The target was a bacterial PqqD family protein.

Target sequence: MPEIDNKFRPISNDNILFKPLSDGAILFEPDSEVVHTLNPSAAYIWIHCDGNHTISDIITLIKKNFSEFELQPKDAVNSIIKEFQALGLVSSE

Starting nanobody, numbered sequentially along the chain: EVQLQASGGGLVQPGGSLRLSCAASGISLDVTIRSWYRQAPGKQREVVATINTDGSTDYQDSVEGRFTISRDMAKNTVYLQMNSLKPEDTAVYFCNAGFRYIKGNEYWGQGTQVTVSS

Predicted starting complex, target first:
């Protein structure tokens, strides 16, 4: 069960650079010089961490657009958002 | 700041047992995949055992049945129980924390020496 509130709207850190690739994306943290590699689902979730989408909104978008790649979309979205939070890449609002 | 601290290594005879511990701070077991790696002198570091966020485990063929990875969620600690030790298990053992979905950032503990010698 995810513990993230249905009204939680993840917001990506403005300082993170996003570079799309043919099968996903790269996030770059300039201050720490850390590179993160995202698969296509994680890249899609990242672009919707804009403060305007709830977790439920993002789950709906993943189900609609990534159903062949994400067999458990609710679990994947919750896990990816938790990983983004743990890495300091997204916050709430 | 994320820190991992591995301990529990030592000198044992063949057939003996050791239990390694890896306590973590700054990152939680519910978000990370934890692994034990080992590196013998002059060899590349290799994965020995992994415990996933859901508690499922994977083992290197050479240690399966002899080693058991486990975790204590309350202590944010991962263990490696090593039984039936062989000289081939002699190595520095490292614990590692990484992510299931987002790659490129992982954390390493200091190594702990395991020596199996008669």
């Amino acid at each position: 069960m995810p513990e993230i509130d249905n009204k939680f709207r993840p917001i990506s850190n403005d300082n993170i650079l996003f570079k799309p690739l043919s099968d996903g994306a790269i996030l770059f943290e300039p201050d720490s010089e850390v590179v993160h590699t995202l698969n296509p689902s994680a890249a899609y979730i990242w672009i919707h961490c804009d403060g305007n989408h709830t977790i439920s909104d993002i789950i709906t978008l993943i189900k609609k657009n990534f159903s062949e790649f994400e067999l458990q979309p609710k679990d994947a979205v919750n896990s990816i958002i938790k990983e983004f939070q743990a890495l300091g890449l997204v916050s709430s609002e | 700041e994320v820190q991992l601290q591995a301990s529990g290594g030592g000198l044992v005879q063949p057939g003996g047992s050791l239990r390694l511990s890896c306590a973590a701070s700054g990152i939680s077991l519910d978000v990370t995949i934890r692994s034990w790696y080992r590196q013998a002198p002059g060899k590349q570091r290799e994965v020995v055992a992994t415990i996933n966020t859901d508690g499922s485990t994977d083992y290197q063929d050479s240690v399966e049945g002899r080693f058991t990875i486990s975790r204590d969620m309350a202590k944010n600690t991962v263990y490696l129980q090593m039984n039936s030790l062989k000289p081939e298990d002699t190595a520095v053992y490292f614990c590692n924390a990484g992510f299931r979905y987002i790659k490129g950032n992982e954390y390493w503990g200091q190594g702990t020496q395991v020596t199996v010698s008669s």

None of these binders was made or assayed, and all structures and effects on binding are computed predictions.

## Mutant 1

L29I replaced Leu29, a binder residue in CDR1 with no lasting target contact. The mutant performed about as well in silico as the starting design, which remained the reference. Ile29 made no steady contact either, so the position of its branch probably mattered little.

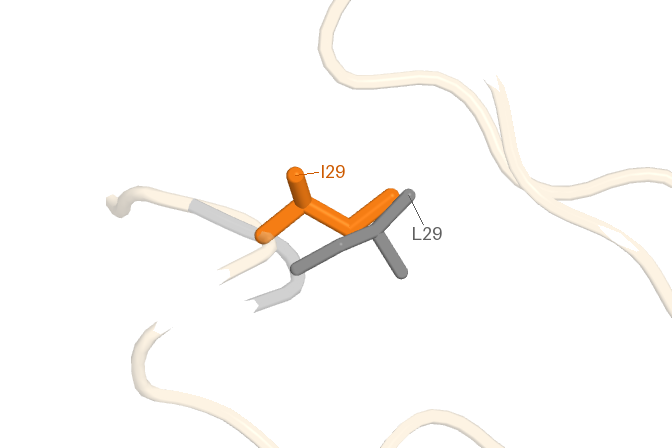
L29I is shown with the old side chain gray and the new one orange; target residues, blue in close-ups, are too distant to appear. Throughout, dashed lines are the polar contacts of just the one model drawn; the text follows the consensus of the predictions, so the two can differ.

## Mutant 2

I27T + T32L + G98R altered two CDR1 residues and one in CDR3, none steadily touching the target. The mutant outperformed the reference in silico and replaced it. Thr27 grazed target Gln85 and Ala86, while Leu32 and Arg98 stayed out of contact. The unchanged binder Asp30 gained a salt bridge to target Lys82, suggesting an indirect benefit through loop positioning that could not be assigned to any one substitution.

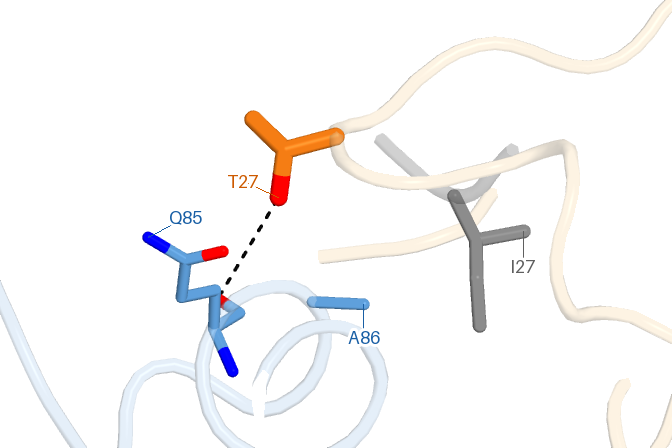
I27T is shown near target Gln85 and Ala86, with the old binder laid onto the new pose.

## Mutant 3

In S28E + F99I + G104I, binder Ser28 had hydrogen-bonded to the backbone of target Lys82 and packed against Lys82 and Ala86. Phe99 had rested on target Glu83, Ala86 and Leu87, and Gly104 had brushed Val35. The substitutions were predicted to destabilize the complex severely and were discarded. No reliable pose emerged; losing the aromatic ring on the target helix or crowding the glycine site could have contributed.

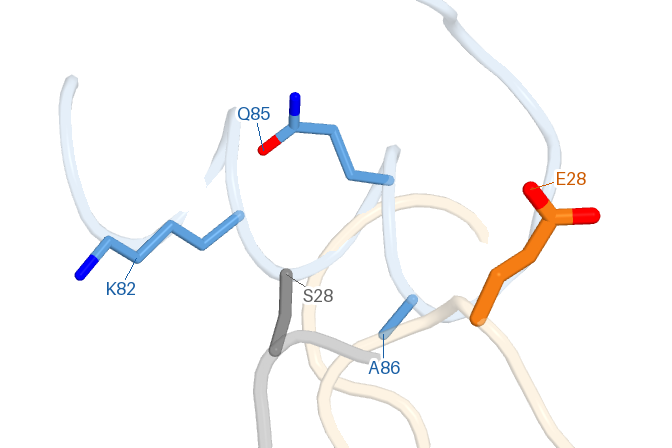
S28E is overlaid on the earlier pose beside target Lys82, Gln85 and Ala86.

## Mutant 4

S28I + Y101N + N105I revisited binder Ser28 and changed two CDR3 residues. Tyr101 had lain against target Ala76, Ser79, Ile80 and Glu83, with a backbone hydrogen bond to Glu83; Asn105 had hydrogen-bonded to target His36 and packed on Leu87. The mutant greatly underperformed in silico and was dropped. It could not be placed with confidence, perhaps partly because asparagine cannot cover as much helix as tyrosine.

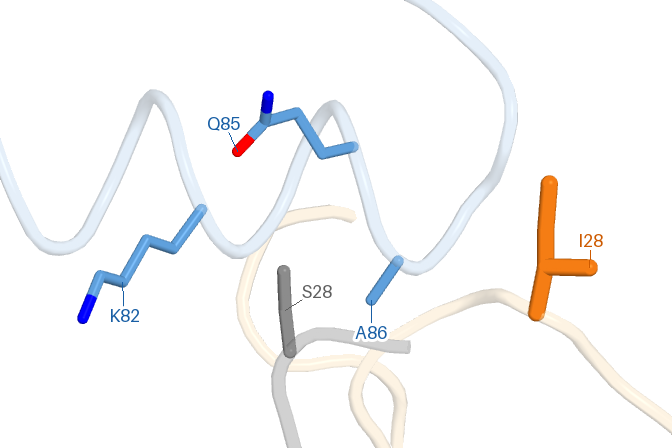
S28I is overlaid on the earlier pose next to target Lys82, Gln85 and Ala86.

## Mutant 5

R34M + I102V paired a change at binder Arg34, which lacked steady contacts, with one at Ile102, which packed among target His36, Leu38, Glu83, Phe84 and Leu87 and bonded to Glu83 through its backbone. Predicted to stabilize the complex, the pair gave the new reference. Val102 preserved all these contacts, Met34 made no steady ones, and Thr27 settled onto target Ala86. Valine seemed sufficient for this largely hydrophobic site between strand and helix, although either substitution could have supplied the gain.

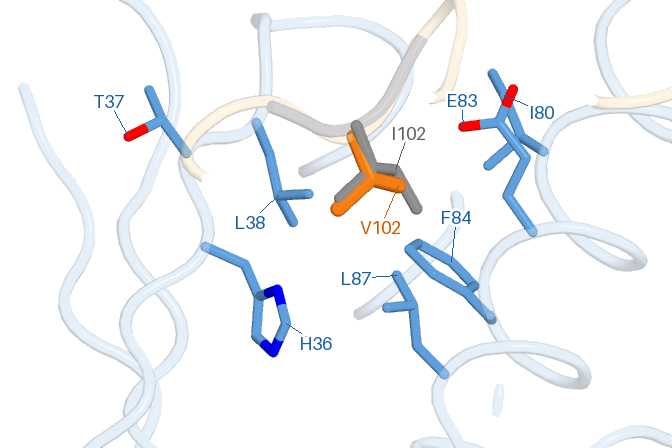
I102V is shown among target His36, Leu38, Glu83, Phe84 and Leu87.

## Mutant 6

F99P + N105K replaced the binder ring on target Glu83, Ala86 and Leu87 and the amide bonded to target His36. A large destabilization was predicted, and the reference stood. Pro99 retained Glu83 and Leu87 but lost Ala86, while Lys105 traded the hydrogen bond for packing on target Val34 and Leu87. Binder Tyr107 also gained packing on Leu87, apparently too little to offset reduced helix coverage or proline's constraint on the loop.

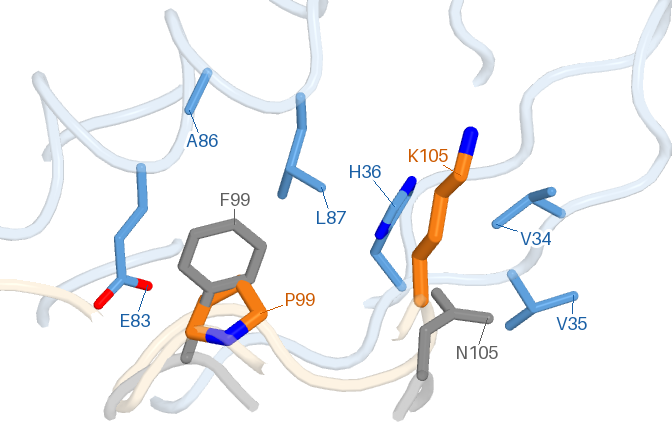
F99P + N105K is shown against target Val34, His36, Glu83, Ala86 and Leu87.

## Mutant 7

V102S + N105Q + Y107G changed the binder valine between strand and helix, the asparagine bonded to target His36, and a tyrosine just reaching target Leu87. This combination underperformed by a wide margin in silico and was set aside. Its pose was uncertain, but a small, polar serine would plausibly be a poor partner for target Leu38, Phe84 and Leu87.

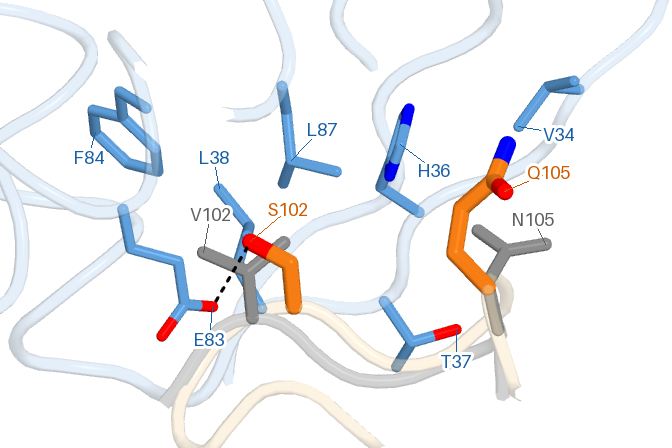
V102S + N105Q is shown with target His36, Leu38, Phe84 and Leu87.

## Mutant 8

D30T + Y101F + G104Y altered binder Asp30, paired with target Lys82; Tyr101, lying along the helix; and Gly104, grazing target Val35. The complex was predicted to be much less stable, so none was kept. No dependable pose was found. Because the lost charge and added bulk were both possible causes, the importance of the Tyr101 hydroxyl remained unresolved.

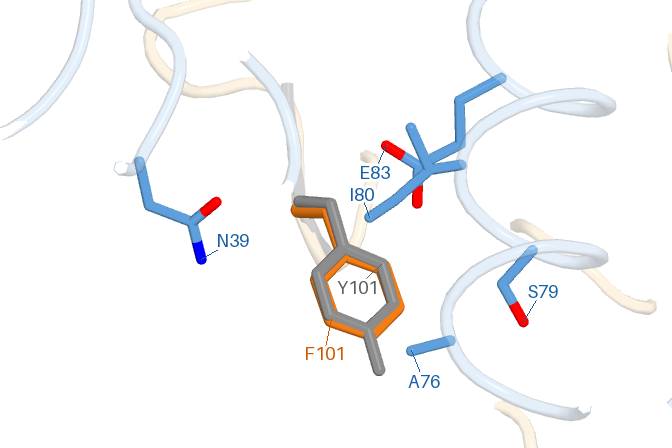
Y101F is shown beside target Ala76, Ser79, Ile80 and Glu83.

## Mutant 9

Y101N + N105F exchanged the binder tyrosine spanning target Ala76 to Glu83 and the asparagine bonded to target His36. The mutant underperformed in silico and was not retained. Asn101 kept Ile80 and Glu83, adding a hydrogen bond to the latter, but no longer reached Ala76 or Ser79. Phe105 packed on target Val34 instead of bonding to His36. The extra polar contact apparently failed to repay these losses.

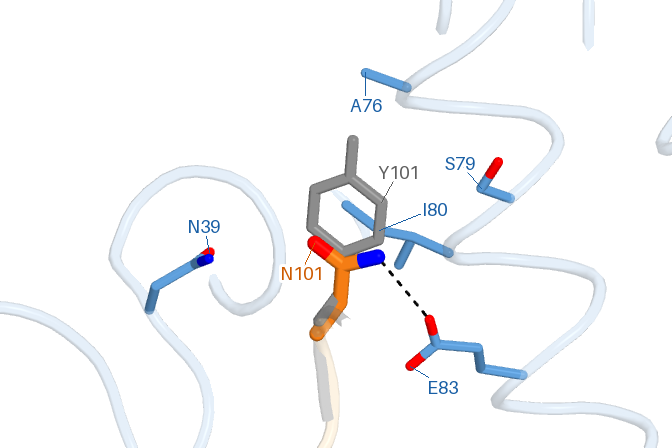
Y101N is shown near target Ala76, Ser79, Ile80 and Glu83.

## Mutant 10

G26P + R100F replaced binder Gly26, in marginal contact with target Ala86, and Arg100, whose backbone bonded to target Glu83. Predicted stability was essentially unchanged, as was the reference. Pro26 had no steady contact, and Phe100 kept the bond. Position 100 thus seemed to act through its main chain, which can accommodate very different side chains.

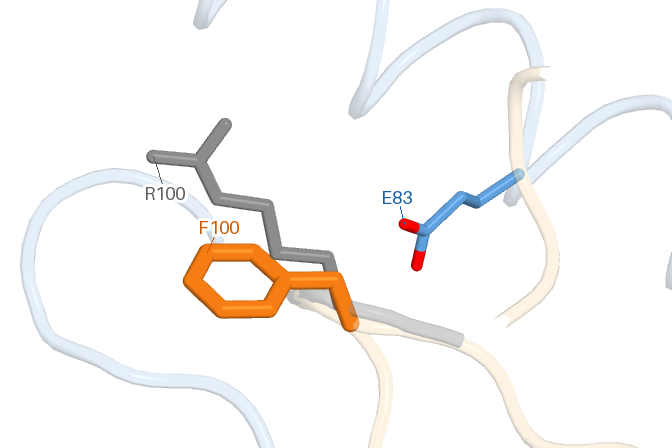
R100F is shown with target Glu83.

## Mutant 11

N105V alone removed the binder amide that hydrogen-bonded to target His36. The mutant outperformed the reference in silico and succeeded it. Val105 packed against target Leu87. A compact hydrophobic contact was probably worth more here than the hydrogen bond, for which water could compete.

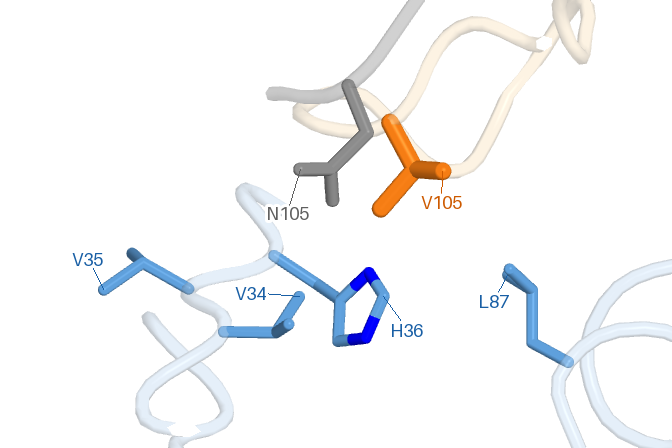
N105V is shown among target Val34, Val35, His36 and Leu87.

## Mutant 12

T27S + S28V + D30P altered binder Thr27 on target Ala86, Ser28, by then without steady contacts, and Asp30, paired with target Lys82. These substitutions were predicted to destabilize the complex and went no further. Ser27 and Pro30 lost their contacts, and Val28 only skimmed Ala86. Binder Val31 also left target Ser79, and Val105 left Leu87, suggesting a disturbance that spread beyond CDR1.

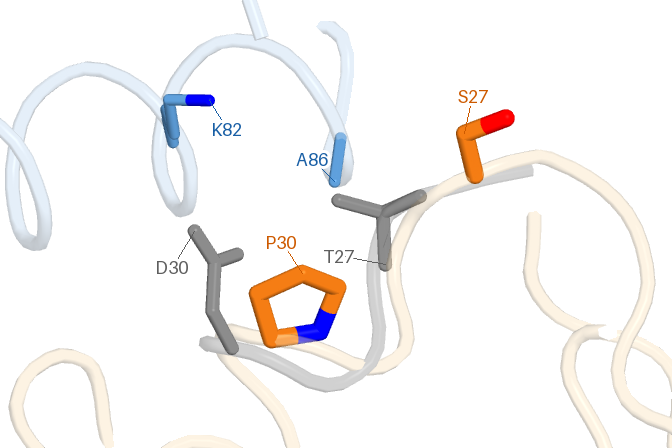
T27S + D30P is shown near target Lys82 and Ala86.

## Mutant 13

D30T + V105Y replaced the binder's partners for target Lys82 and Leu87. In silico, the mutant underperformed the reference, which was retained. Neutral Thr30 could form no salt bridge and scarcely reached Lys82. Tyr105, like Phe105 earlier, packed on target Val34 rather than Leu87, hinting that a ring fitted poorly in valine's place.

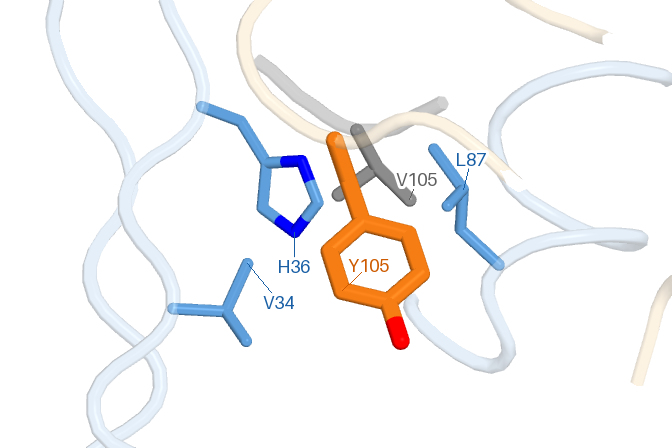
V105Y is shown with target Val34, His36 and Leu87.

## Mutant 14

T27D + V31K + K103Y changed binder Thr27 on target Ala86, Val31 on target Ser79, Lys82 and Glu83, and Lys103, joined backbone to backbone with target Thr37. Strong destabilization was predicted, and the mutant was abandoned. Tyr103 kept its bond and added packing on Thr37, but Asp27 only brushed Ala86 and Lys31 retained only Lys82. The Asp30 salt bridge and Val102 packing on Glu83 also disappeared. Repulsion between binder Lys31 and target Lys82 may have unsettled the interface.

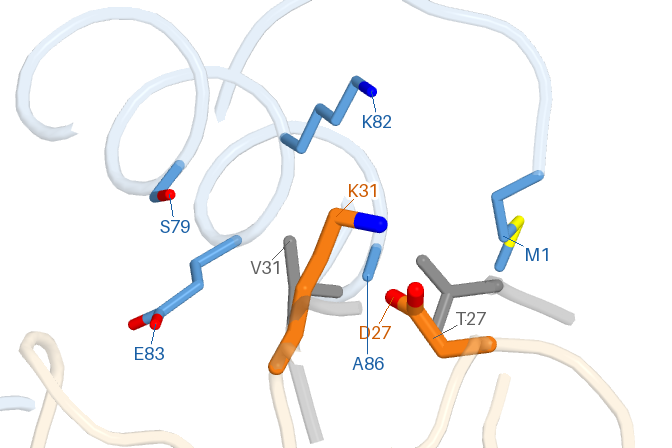
V31K + T27D is shown against target Ser79, Lys82, Glu83 and Ala86.

## Mutant 15

G26D + F99A + V102L altered binder Gly26 at the fringe of target Ala86, Phe99 on the helix, and Val102 between strand and helix. The mutant underperformed heavily in silico and was discarded, having yielded no trustworthy pose. Alanine would remove most of the packing surface at position 99, and leucine, branching farther out than valine or isoleucine, might have fitted poorly at 102.

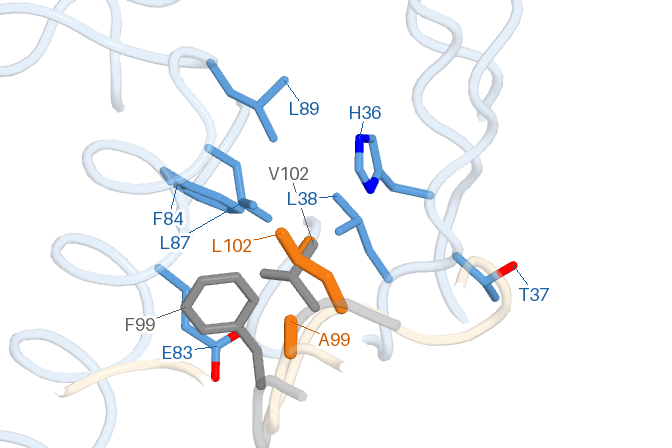
V102L + F99A is shown among target His36, Leu38, Glu83, Phe84 and Leu87.

## Mutant 16

D30F + K103L replaced binder Asp30, salt-bridged to target Lys82, and Lys103, backbone-bonded to target Thr37. The pair was predicted to destabilize the complex, leaving the reference in place. Leu103 preserved the bond, whereas Phe30 packed on target Met1 and Pro2. The missing salt bridge was therefore the likelier cause.

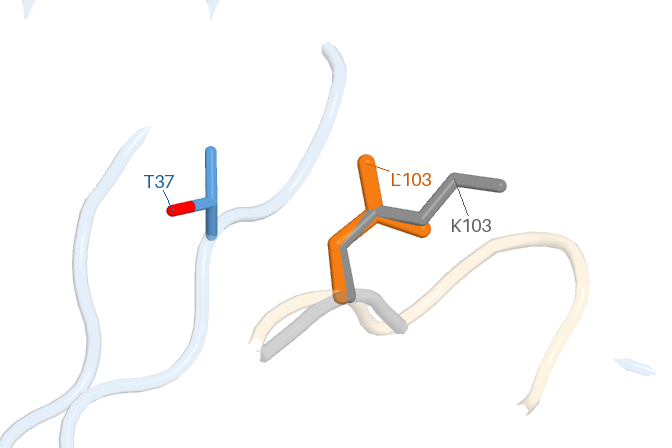
K103L is shown with target Thr37.

## Final design and target preferences

Mutant 11 was the best overall, carrying I27T + T32L + R34M + G98R + I102V + N105V. It far outperformed the starting design in silico, and its interface was predicted with confidence.

Final sequence: EVQLQASGGGLVQPGGSLRLSCAASGTSLDVLIMSWYRQAPGKQREVVATINTDGSTDYQDSVEGRFTISRDMAKNTVYLQMNSLKPEDTAVYFCNARFRYVKGVEYWGQGTQVTVSS

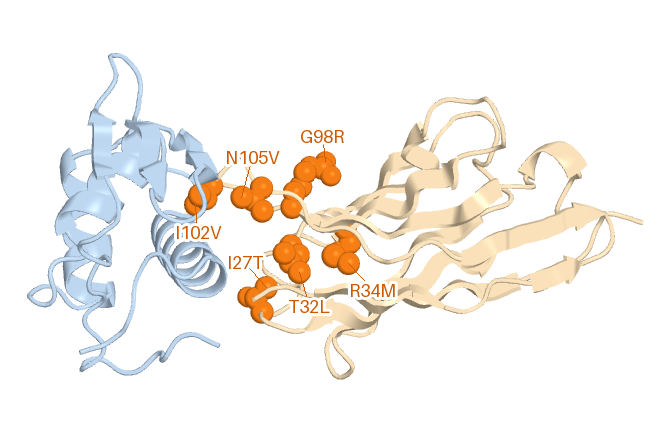
The final complex is shown with the target pale blue, the binder pale orange and the substituted side chains as orange spheres.

The predictions favored a CDR3 bridging the target's helix and strand. Its backbone at positions 100 to 102 bonded to target Glu83, and at 103 to target Thr37; the bonds at 100 and 103 survived side-chain changes. Binder Phe99 and Tyr101 supplied broad aromatic cover for the helix. Position 102 suited valine or isoleucine against target Leu38, Phe84 and Leu87, and 105 suited compact, hydrophobic valine on Leu87, the only gain traced to a single substitution. In CDR1, the predictions favored acidic Asp30 opposite target Lys82, with small Thr27 and Val31 against the helix.

Designs fared worse in silico when they lost the charge at binder position 30 or the rings at 99 and 101, or carried lysine at 31, serine or leucine at 102, bulk at 104, or an aromatic at 105. Each of these changes came with others, so they remain tentative features to avoid.